# Side-chain preferences in a nanobody designed against FlaF

The target was the bacterial flagellar biosynthesis regulator FlaF: MQTQVQAYQNTHKMVMSDREVEAAVLTKAALKLRDCQENWSRGGSNGMLDEALRYNQLVWSIFQAEITRKDHPMPVDLRQKVLTLSRFIDRRIFEVMAYPNAAKLDAVININLNLAAGLRGSPSGDVED

The starting binder was a nanobody (VHH): EVQLVESGGGVVQPGGSLRLSCAASGSTFTILTTAWYRQAPGKQRELVALIYRGGSADSADSVKGRFTISRVNAKDTVYLQMNSLRPEDTALYYCYMLVLRGSDYDSYWGQGTLVTVSS

In silico complex, binder last:
């Protein structure tokens, strides 16, 4: 049902725009949360919000598992920055799970989109040394 | 189906220690990310600590330096080591897991284990 991200990444062992795949899933994760903000109703959008939060957790769990591999090609200082972002993302997601709050999603959405842009080659996150 | 079983709660004096466990069982699965939450009577639920499959962990400011989350993937078990316990740590503690099973993923919550810190 919601396995496309992991299956896709597991299938692509060769370097075939892995960054573009990662950027696409980050963009999707951000848009799911933005849709929740734009359709926020009294009492919350629990089914829609729960799905968006779980998708974001899935994406960041996969990223975290990948960048903690000893042989991962990402430079060490960039990996540390992504791990710092992952801790912030997780904390915010878990807070929203405890207390639905549309405004708290802003930071998660922005981080996902900025990281996606960096992976596509903008200056905010892509350091390939 | 995946079932979560928590244990390790109890009554302890201020300054004491407890270790909570949350074991997952069921069909073949992979635990992706997991966390401990707590809820005290009359208060809202709050995050205590979280840990990724790769071992990166974080904890809430209120427990930082006192509580340590860890996981043993071979046992499908997550632990919360609680040191220097204070009366305000009294709460129902429960675990959360995001789990991958075959081609599906879903989240599971434990039933909770009670921690009481009293003099």

The site was largely helical and centred on target Phe94, which was surrounded by binder Ala35, Tyr37, Leu47, Leu50 and Tyr96. CDR3 covered target Arg54, Gln57 and Leu58, while CDR2 reached target Gln64, Asp90 and Arg91. Numbering is sequential along each chain and follows no antibody scheme.

Binding was never measured; all structures and outcomes were computed predictions. Each candidate carried mutations in the binder and was compared with the reference, the best design up to that point.

## 1. Leu98→Val, Ser103→Asn and Tyr105→Trp

For binding to the target, these three CDR3 mutations were predicted to be detrimental. Leu98 had rested against target Gln57 and Leu58, and Tyr105 against target Arg54 and Leu58, whereas Ser103 had no stable contact. The candidate could not be placed reliably, and no single mutation could be blamed.

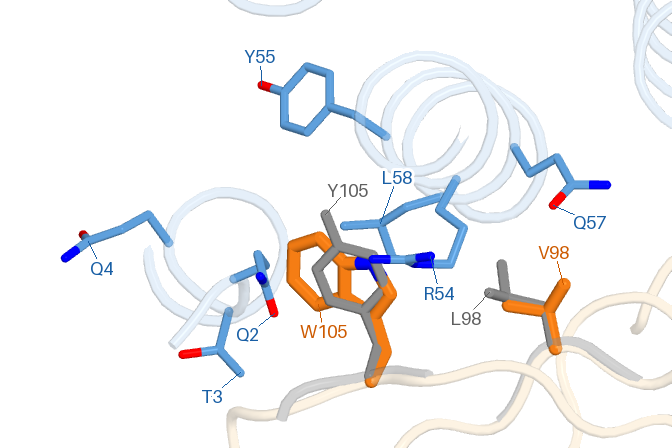
Tyr105→Trp and Leu98→Val overlaid on the earlier pose, with old side chains gray, new ones orange, and target residues including Arg54, Gln57 and Leu58 blue. Each close-up shows one of several predicted models, with close polar atoms joined by dashes; the text counts only contacts that most of the models share.

## 2. Tyr105→Ser

Examined alone, Tyr105→Ser was predicted to reduce binding. No dependable pose emerged, but serine was probably too small to replace the ring lying against target Arg54 and Leu58. The starting design remained the reference.

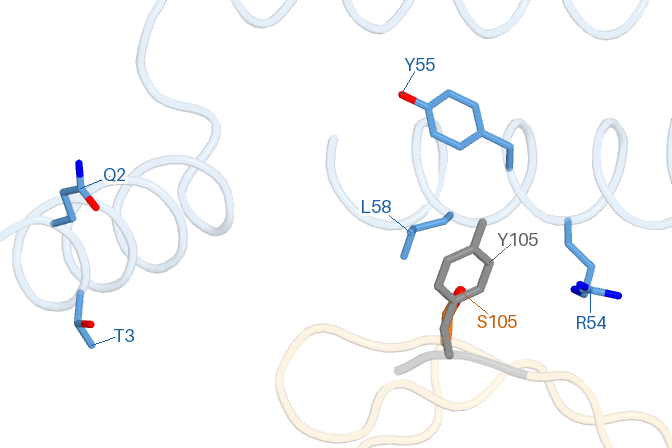
Tyr105→Ser with target Arg54, Tyr55 and Leu58.

## 3. Thr33→Pro, Ser103→Thr and Asp106→Ser

The prediction for this trio was far better, and all three mutations entered the reference. In CDR1, Thr33 had only grazed the target, whereas proline packed against target Ser61 and Phe94. Binder Arg45 also gained contact with target Ala98, while the two CDR3 positions stayed peripheral. Proline's compact nonpolar ring offered a plausible explanation, although its contribution was not isolated.

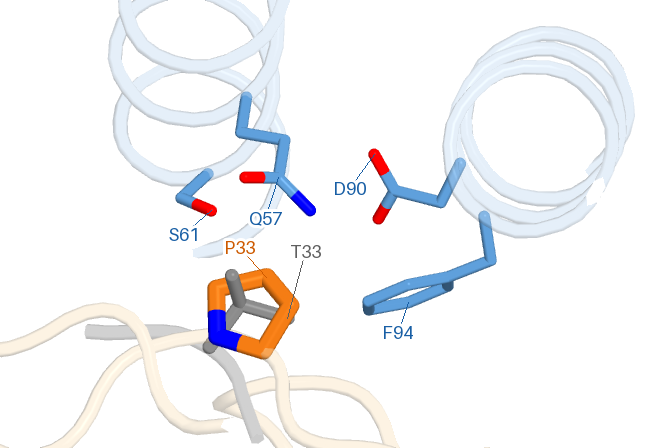
Thr33→Pro with target Gln57, Ser61, Asp90 and Phe94.

## 4. Ala35→Glu

Ala35→Glu was computed to be highly detrimental to binding. The methyl group of this CDR1 alanine had sat against target Phe94, and the mutant gave no credible pose. Glutamate presumably brought too much bulk, as well as a charge, into a tight hydrophobic space.

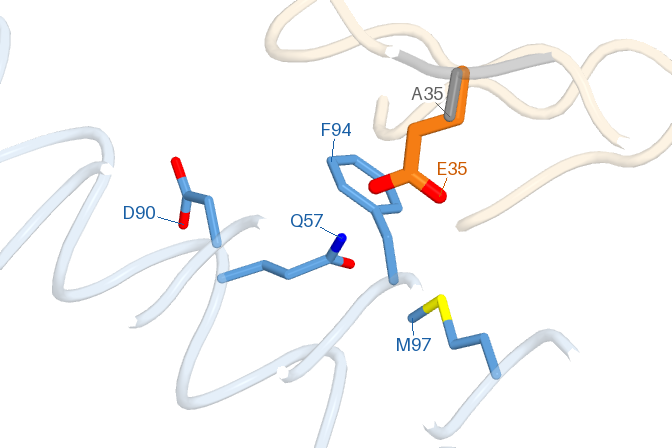
Ala35→Glu overlaid on the earlier pose, with target Asp90, Phe94 and Met97.

## 5. Leu98→Trp

Leu98→Trp left predicted binding about the same and was not retained. Leucine had contacted target Arg54 and Gln57; the larger indole also reached target Leu53 and Phe94. The pose shifted, and binder Arg53 gained a hydrogen bond to target Gln64, but binder Tyr52, Ser59 and Tyr96 each lost one. Gains and losses apparently cancelled.

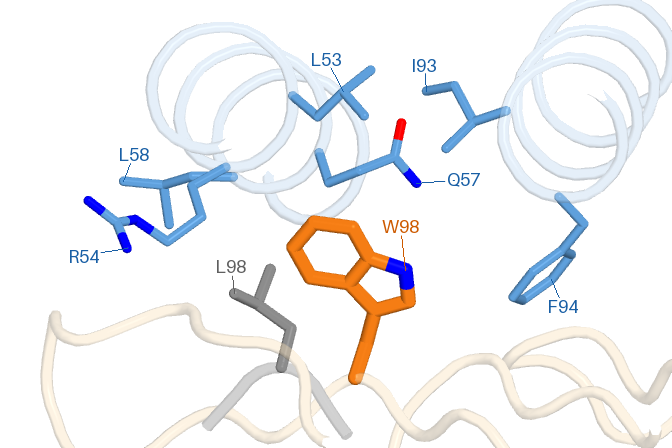
Leu98→Trp with target Leu53, Arg54, Gln57 and Phe94.

## 6. Thr34→Ser

The computed verdict on Thr34→Ser was better, making this candidate the reference. Both residues merely brushed target Phe94, so the local contacts did not explain the gain. Elsewhere, binder Arg53 acquired packing and a hydrogen bond at target Ser61, while binder Tyr52 and Tyr105 each lost a hydrogen bond. Removing a methyl group from CDR1 may have let the loops settle differently.

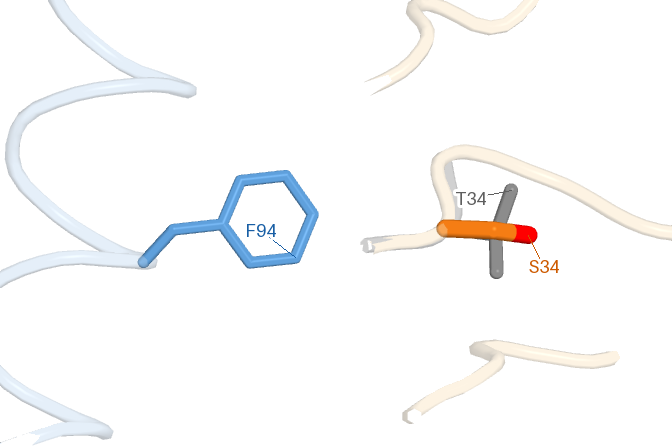
Thr34→Ser with target Phe94.

## 7. Pro33→His, Ala35→Arg and Gly54→Ala

For modelled binding, this combination was severely detrimental. Pro33 and Ala35 had both packed against target Phe94, and neither replacement did so. The binder adopted a different pose, with Arg35 forming a salt bridge to target Asp90 and a hydrogen bond to target Gln64; binder His33 and Ala54 made only glancing contacts. The new polar pairings seemed a poor substitute for the original hydrophobic fit.

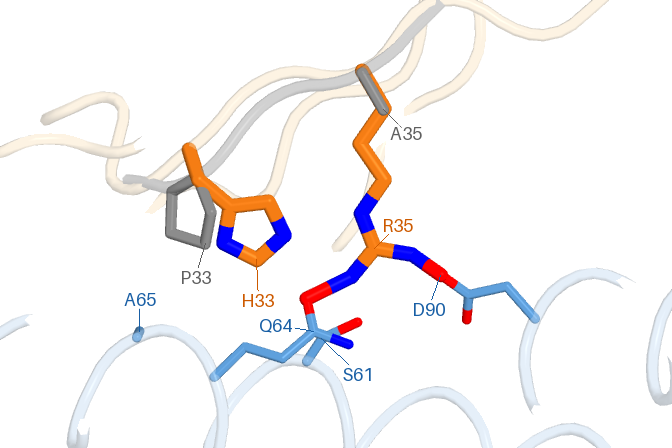
Pro33→His and Ala35→Arg, the old binder overlaid on the new pose, with target Ser61, Gln64, Ala65 and Asp90.

## 8. Ser56→Asp

Ser56→Asp had no appreciable effect on predicted binding and was set aside. Aspartate turned a faint CDR2 contact with target Arg87 into a salt bridge, but binder Arg53 lost its hydrogen bond to the backbone of target Ser61. Surface salt bridges often yield little, because water already solvates both charges well.

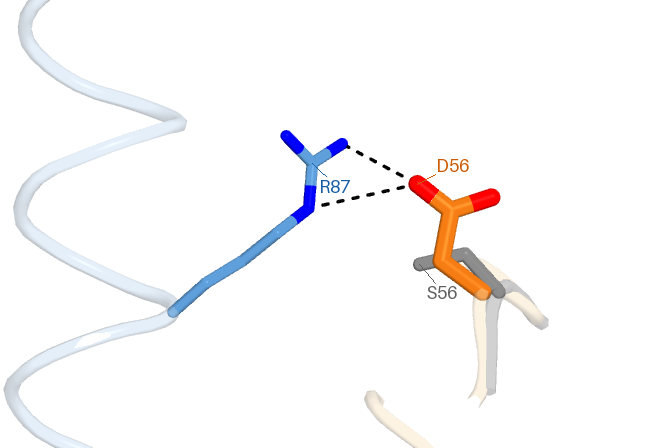
Ser56→Asp with target Arg87.

## 9. Tyr96→His

The prediction for Tyr96→His was far worse. This CDR3 tyrosine had hydrogen-bonded to target Gln57 and lain against target Gln57, Phe94 and Met97. Histidine kept only the Phe94 contact, suggesting that its smaller, more polar ring could not span the patch.

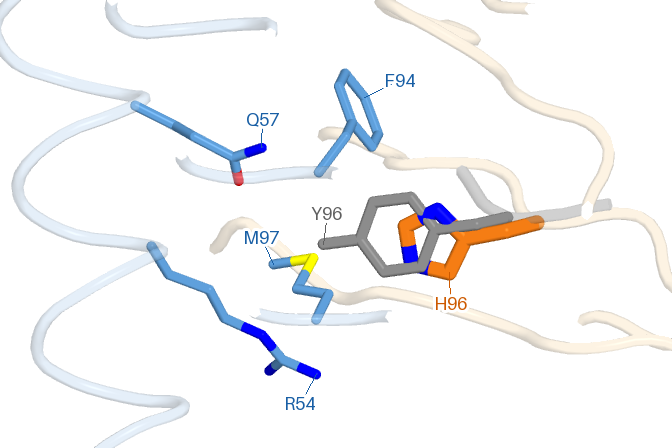
Tyr96→His with target Gln57, Phe94 and Met97.

## 10. Tyr52→Phe, Ser56→Gly and Tyr105→Ile

Together, these mutations were predicted to be strongly detrimental to binding. In CDR2, Phe52 preserved the packing against target Arg87 and Asp90, and Gly56 gave up only a marginal contact. Tyr105, however, had covered target Arg54, Tyr55 and Leu58, of which isoleucine retained just Leu58. Binder Arg45 and Ser107 also lost contacts. The missing ring at position 105 was a likely contributor, consistent with candidate 2.

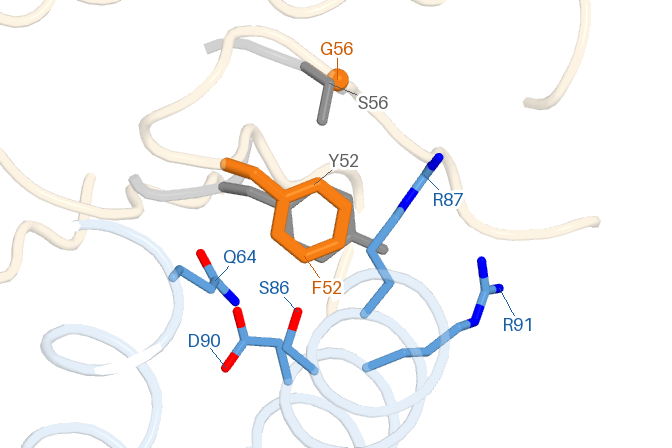
Tyr52→Phe and Ser56→Gly with target Gln64, Arg87 and Asp90.

## 11. Leu32→Asp, Leu50→Phe and Tyr96→Trp

When this set was modelled, the expected effect was reduced binding. Position 32 remained at the fringe, and Phe50 added target Asp90 to leucine's contacts with target Arg91 and Phe94. Trp96 kept tyrosine's packing partners but lost the hydrogen bond to target Gln57. Binder Tyr52 rearranged its contacts, and binder Arg45 and Arg53 each lost a hydrogen bond. Two enlarged side chains may have crowded target Phe94, though the effects could not be separated.

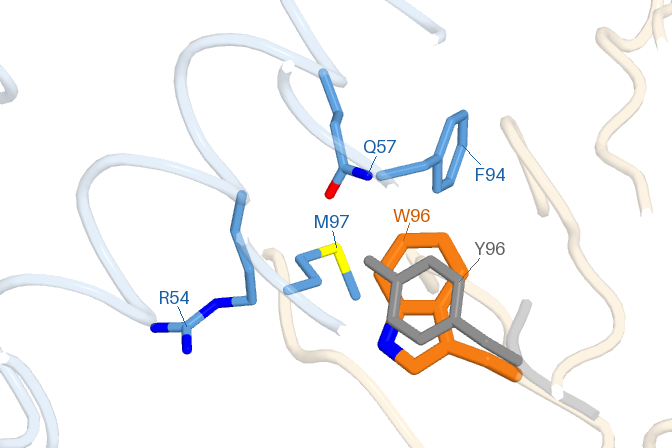
Tyr96→Trp with target Gln57, Phe94 and Met97.

## 12. Leu100→Gly

Leu100→Gly came out worse in the prediction. Leucine had only skimmed target Leu58; with glycine, that contact disappeared, as did the hydrogen bond from binder Arg53 to target Ser61. These small losses did not clearly explain the result, and greater CDR3 flexibility may have contributed.

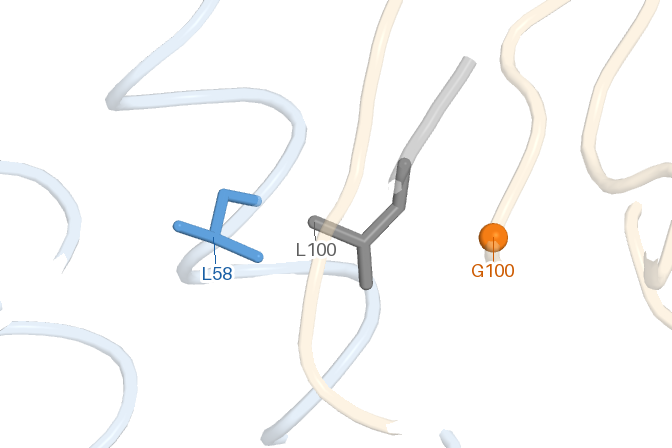
Leu100→Gly with target Leu58.

## 13. Ser106→Arg

For binding to the target, Ser106→Arg was computed to be neutral, leaving the reference unchanged. Either residue made minimal contact with target Arg54, so the added positive charge probably stayed in solvent.

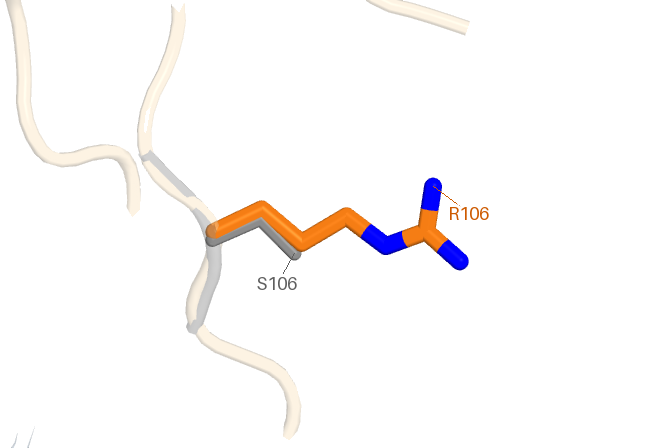
Ser106→Arg, with no target residue near enough to be drawn.

## 14. Ala35→Phe

Ala35→Phe was predicted to reduce binding sharply. Alanine had fitted against target Phe94, whereas the phenylalanine variant could not be positioned with confidence. Since a hydrophobic replacement fared as poorly as glutamate, size appeared to be the main constraint.

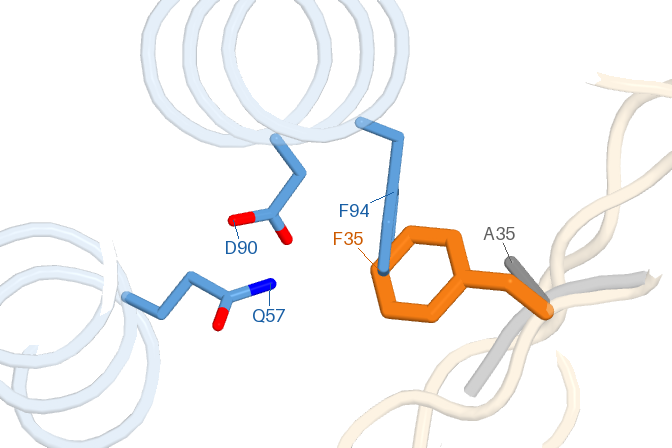
Ala35→Phe overlaid on the earlier pose, with target Gln57, Asp90 and Phe94.

## 15. Tyr96→Pro

The computed outcome for Tyr96→Pro was far worse. Tyrosine's hydrogen bond and packing gave way to slight contacts with target Arg54 and Met97. Binder Arg45 and Arg53 also lost interactions, although binder Pro33 reached target Asp90. Proline lacked the reach of the phenol ring and may also have distorted the backbone.

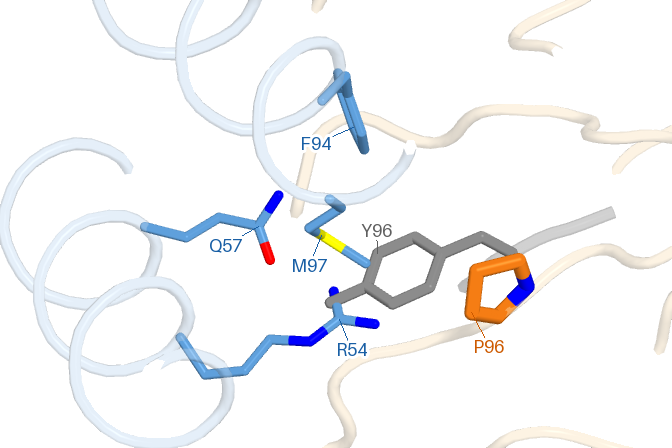
Tyr96→Pro with target Arg54, Gln57, Phe94 and Met97.

## 16. Leu32→Tyr, Ser34→Leu and Leu50→Thr

These mutations were highly detrimental to predicted binding. Tyr32 made firmer contact with target Ser61, and position 34 still scarcely met target Phe94. Thr50 kept leucine's contact with target Phe94 but not with target Arg91, and binder Arg53 lost its hold on target Ser61. Shortening residue 50 or enlarging residue 34 could each have been responsible.

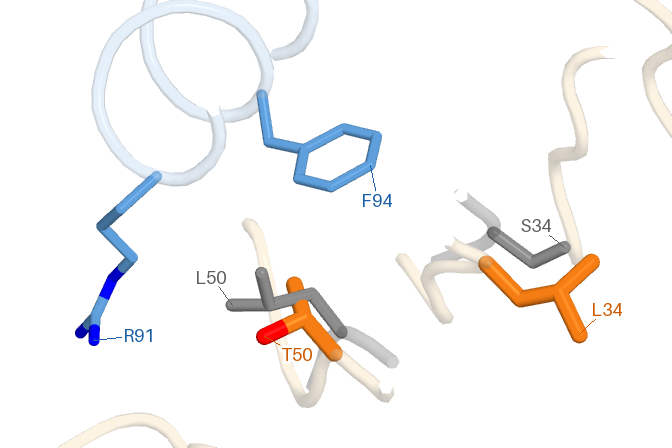
Leu50→Thr and Ser34→Leu with target Arg91 and Phe94.

## 17. Arg53→Pro

Arg53→Pro did essentially nothing to predicted binding and was not kept. Proline still lay against target Ser61, but lost arginine's hydrogen bond to that backbone and its contact with target Ala65. New packing of binder Pro33 on target Gln57, and of binder Tyr52 on target Gln64, may have compensated.

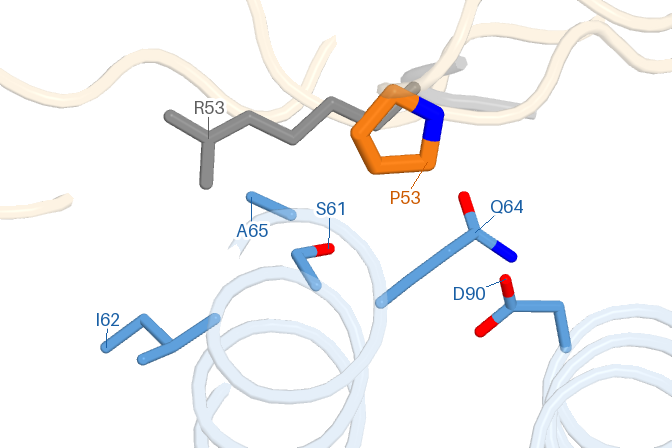
Arg53→Pro with target Ser61, Gln64 and Ala65.

## 18. Tyr52→Ser

The prediction for Tyr52→Ser was better, and the candidate became the reference. Tyrosine had packed against target Arg87 and Asp90, whereas serine only grazed target Gln64 and Asp90. However, the backbone of binder Gly54 now hydrogen-bonded to target Gln64, binder Ser56 met target Arg87, and binder Pro33 met target Gln57. Removing the ring plausibly let CDR2 sit closer, outweighing the loss of the Arg53 bond to target Ser61 and of binder Trp109's contact with target Met97.

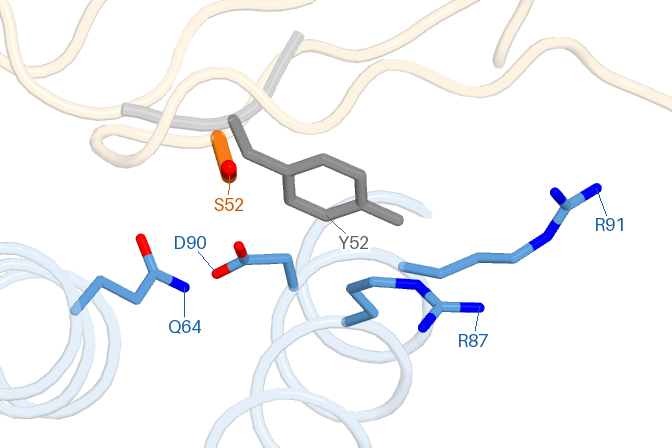
Tyr52→Ser with target Gln64, Arg87, Asp90 and Arg91.

## The final design and the preferences of the site

Candidate 18 was the best overall, with a confidently modelled interface and far better predicted binding than the start. It carried Thr33→Pro, Thr34→Ser, Tyr52→Ser, Ser103→Thr and Asp106→Ser.

Its sequence was: EVQLVESGGGVVQPGGSLRLSCAASGSTFTILPSAWYRQAPGKQRELVALISRGGSADSADSVKGRFTISRVNAKDTVYLQMNSLRPEDTALYYCYMLVLRGTDYSSYWGQGTLVTVSS

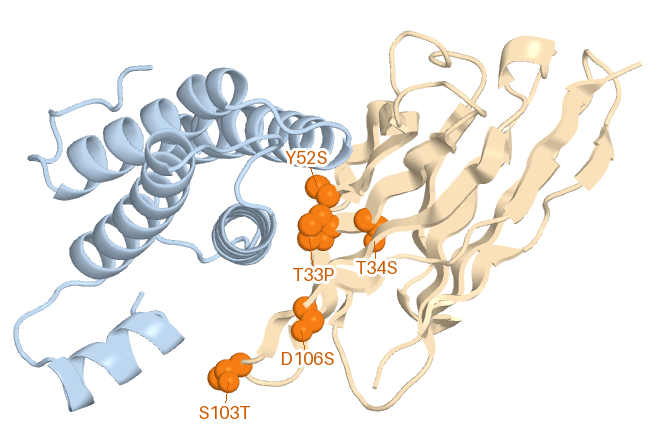
The final complex, with the target pale blue, the binder pale orange and side chains differing from the start as orange spheres.

The predictions favored a close hydrophobic enclosure of target Phe94, built from binder Pro33, a small Ala35, Tyr37, Leu47, Leu50 and Tyr96. At position 96, tyrosine outperformed every replacement tried, probably because it combined broad packing with a hydrogen bond to target Gln57. On one flank, the models preferred Tyr105 across target Arg54, Tyr55 and Leu58, with leucine or tryptophan at binder position 98. On the other, they preferred a small Ser52, with the CDR2 backbone bonding to target Gln64. Serine was also favored at binder position 34. Binder Asp58 paired with target Arg91, and framework Arg45 bonded to the backbone of target Met97 and Ala98, although neither was varied.

The changes to avoid, according to the predictions, were bulk at binder position 35, replacement of Tyr96 or Tyr105, and glycine at position 100. Extra charges at the rim brought no computed benefit, even when they formed a salt bridge.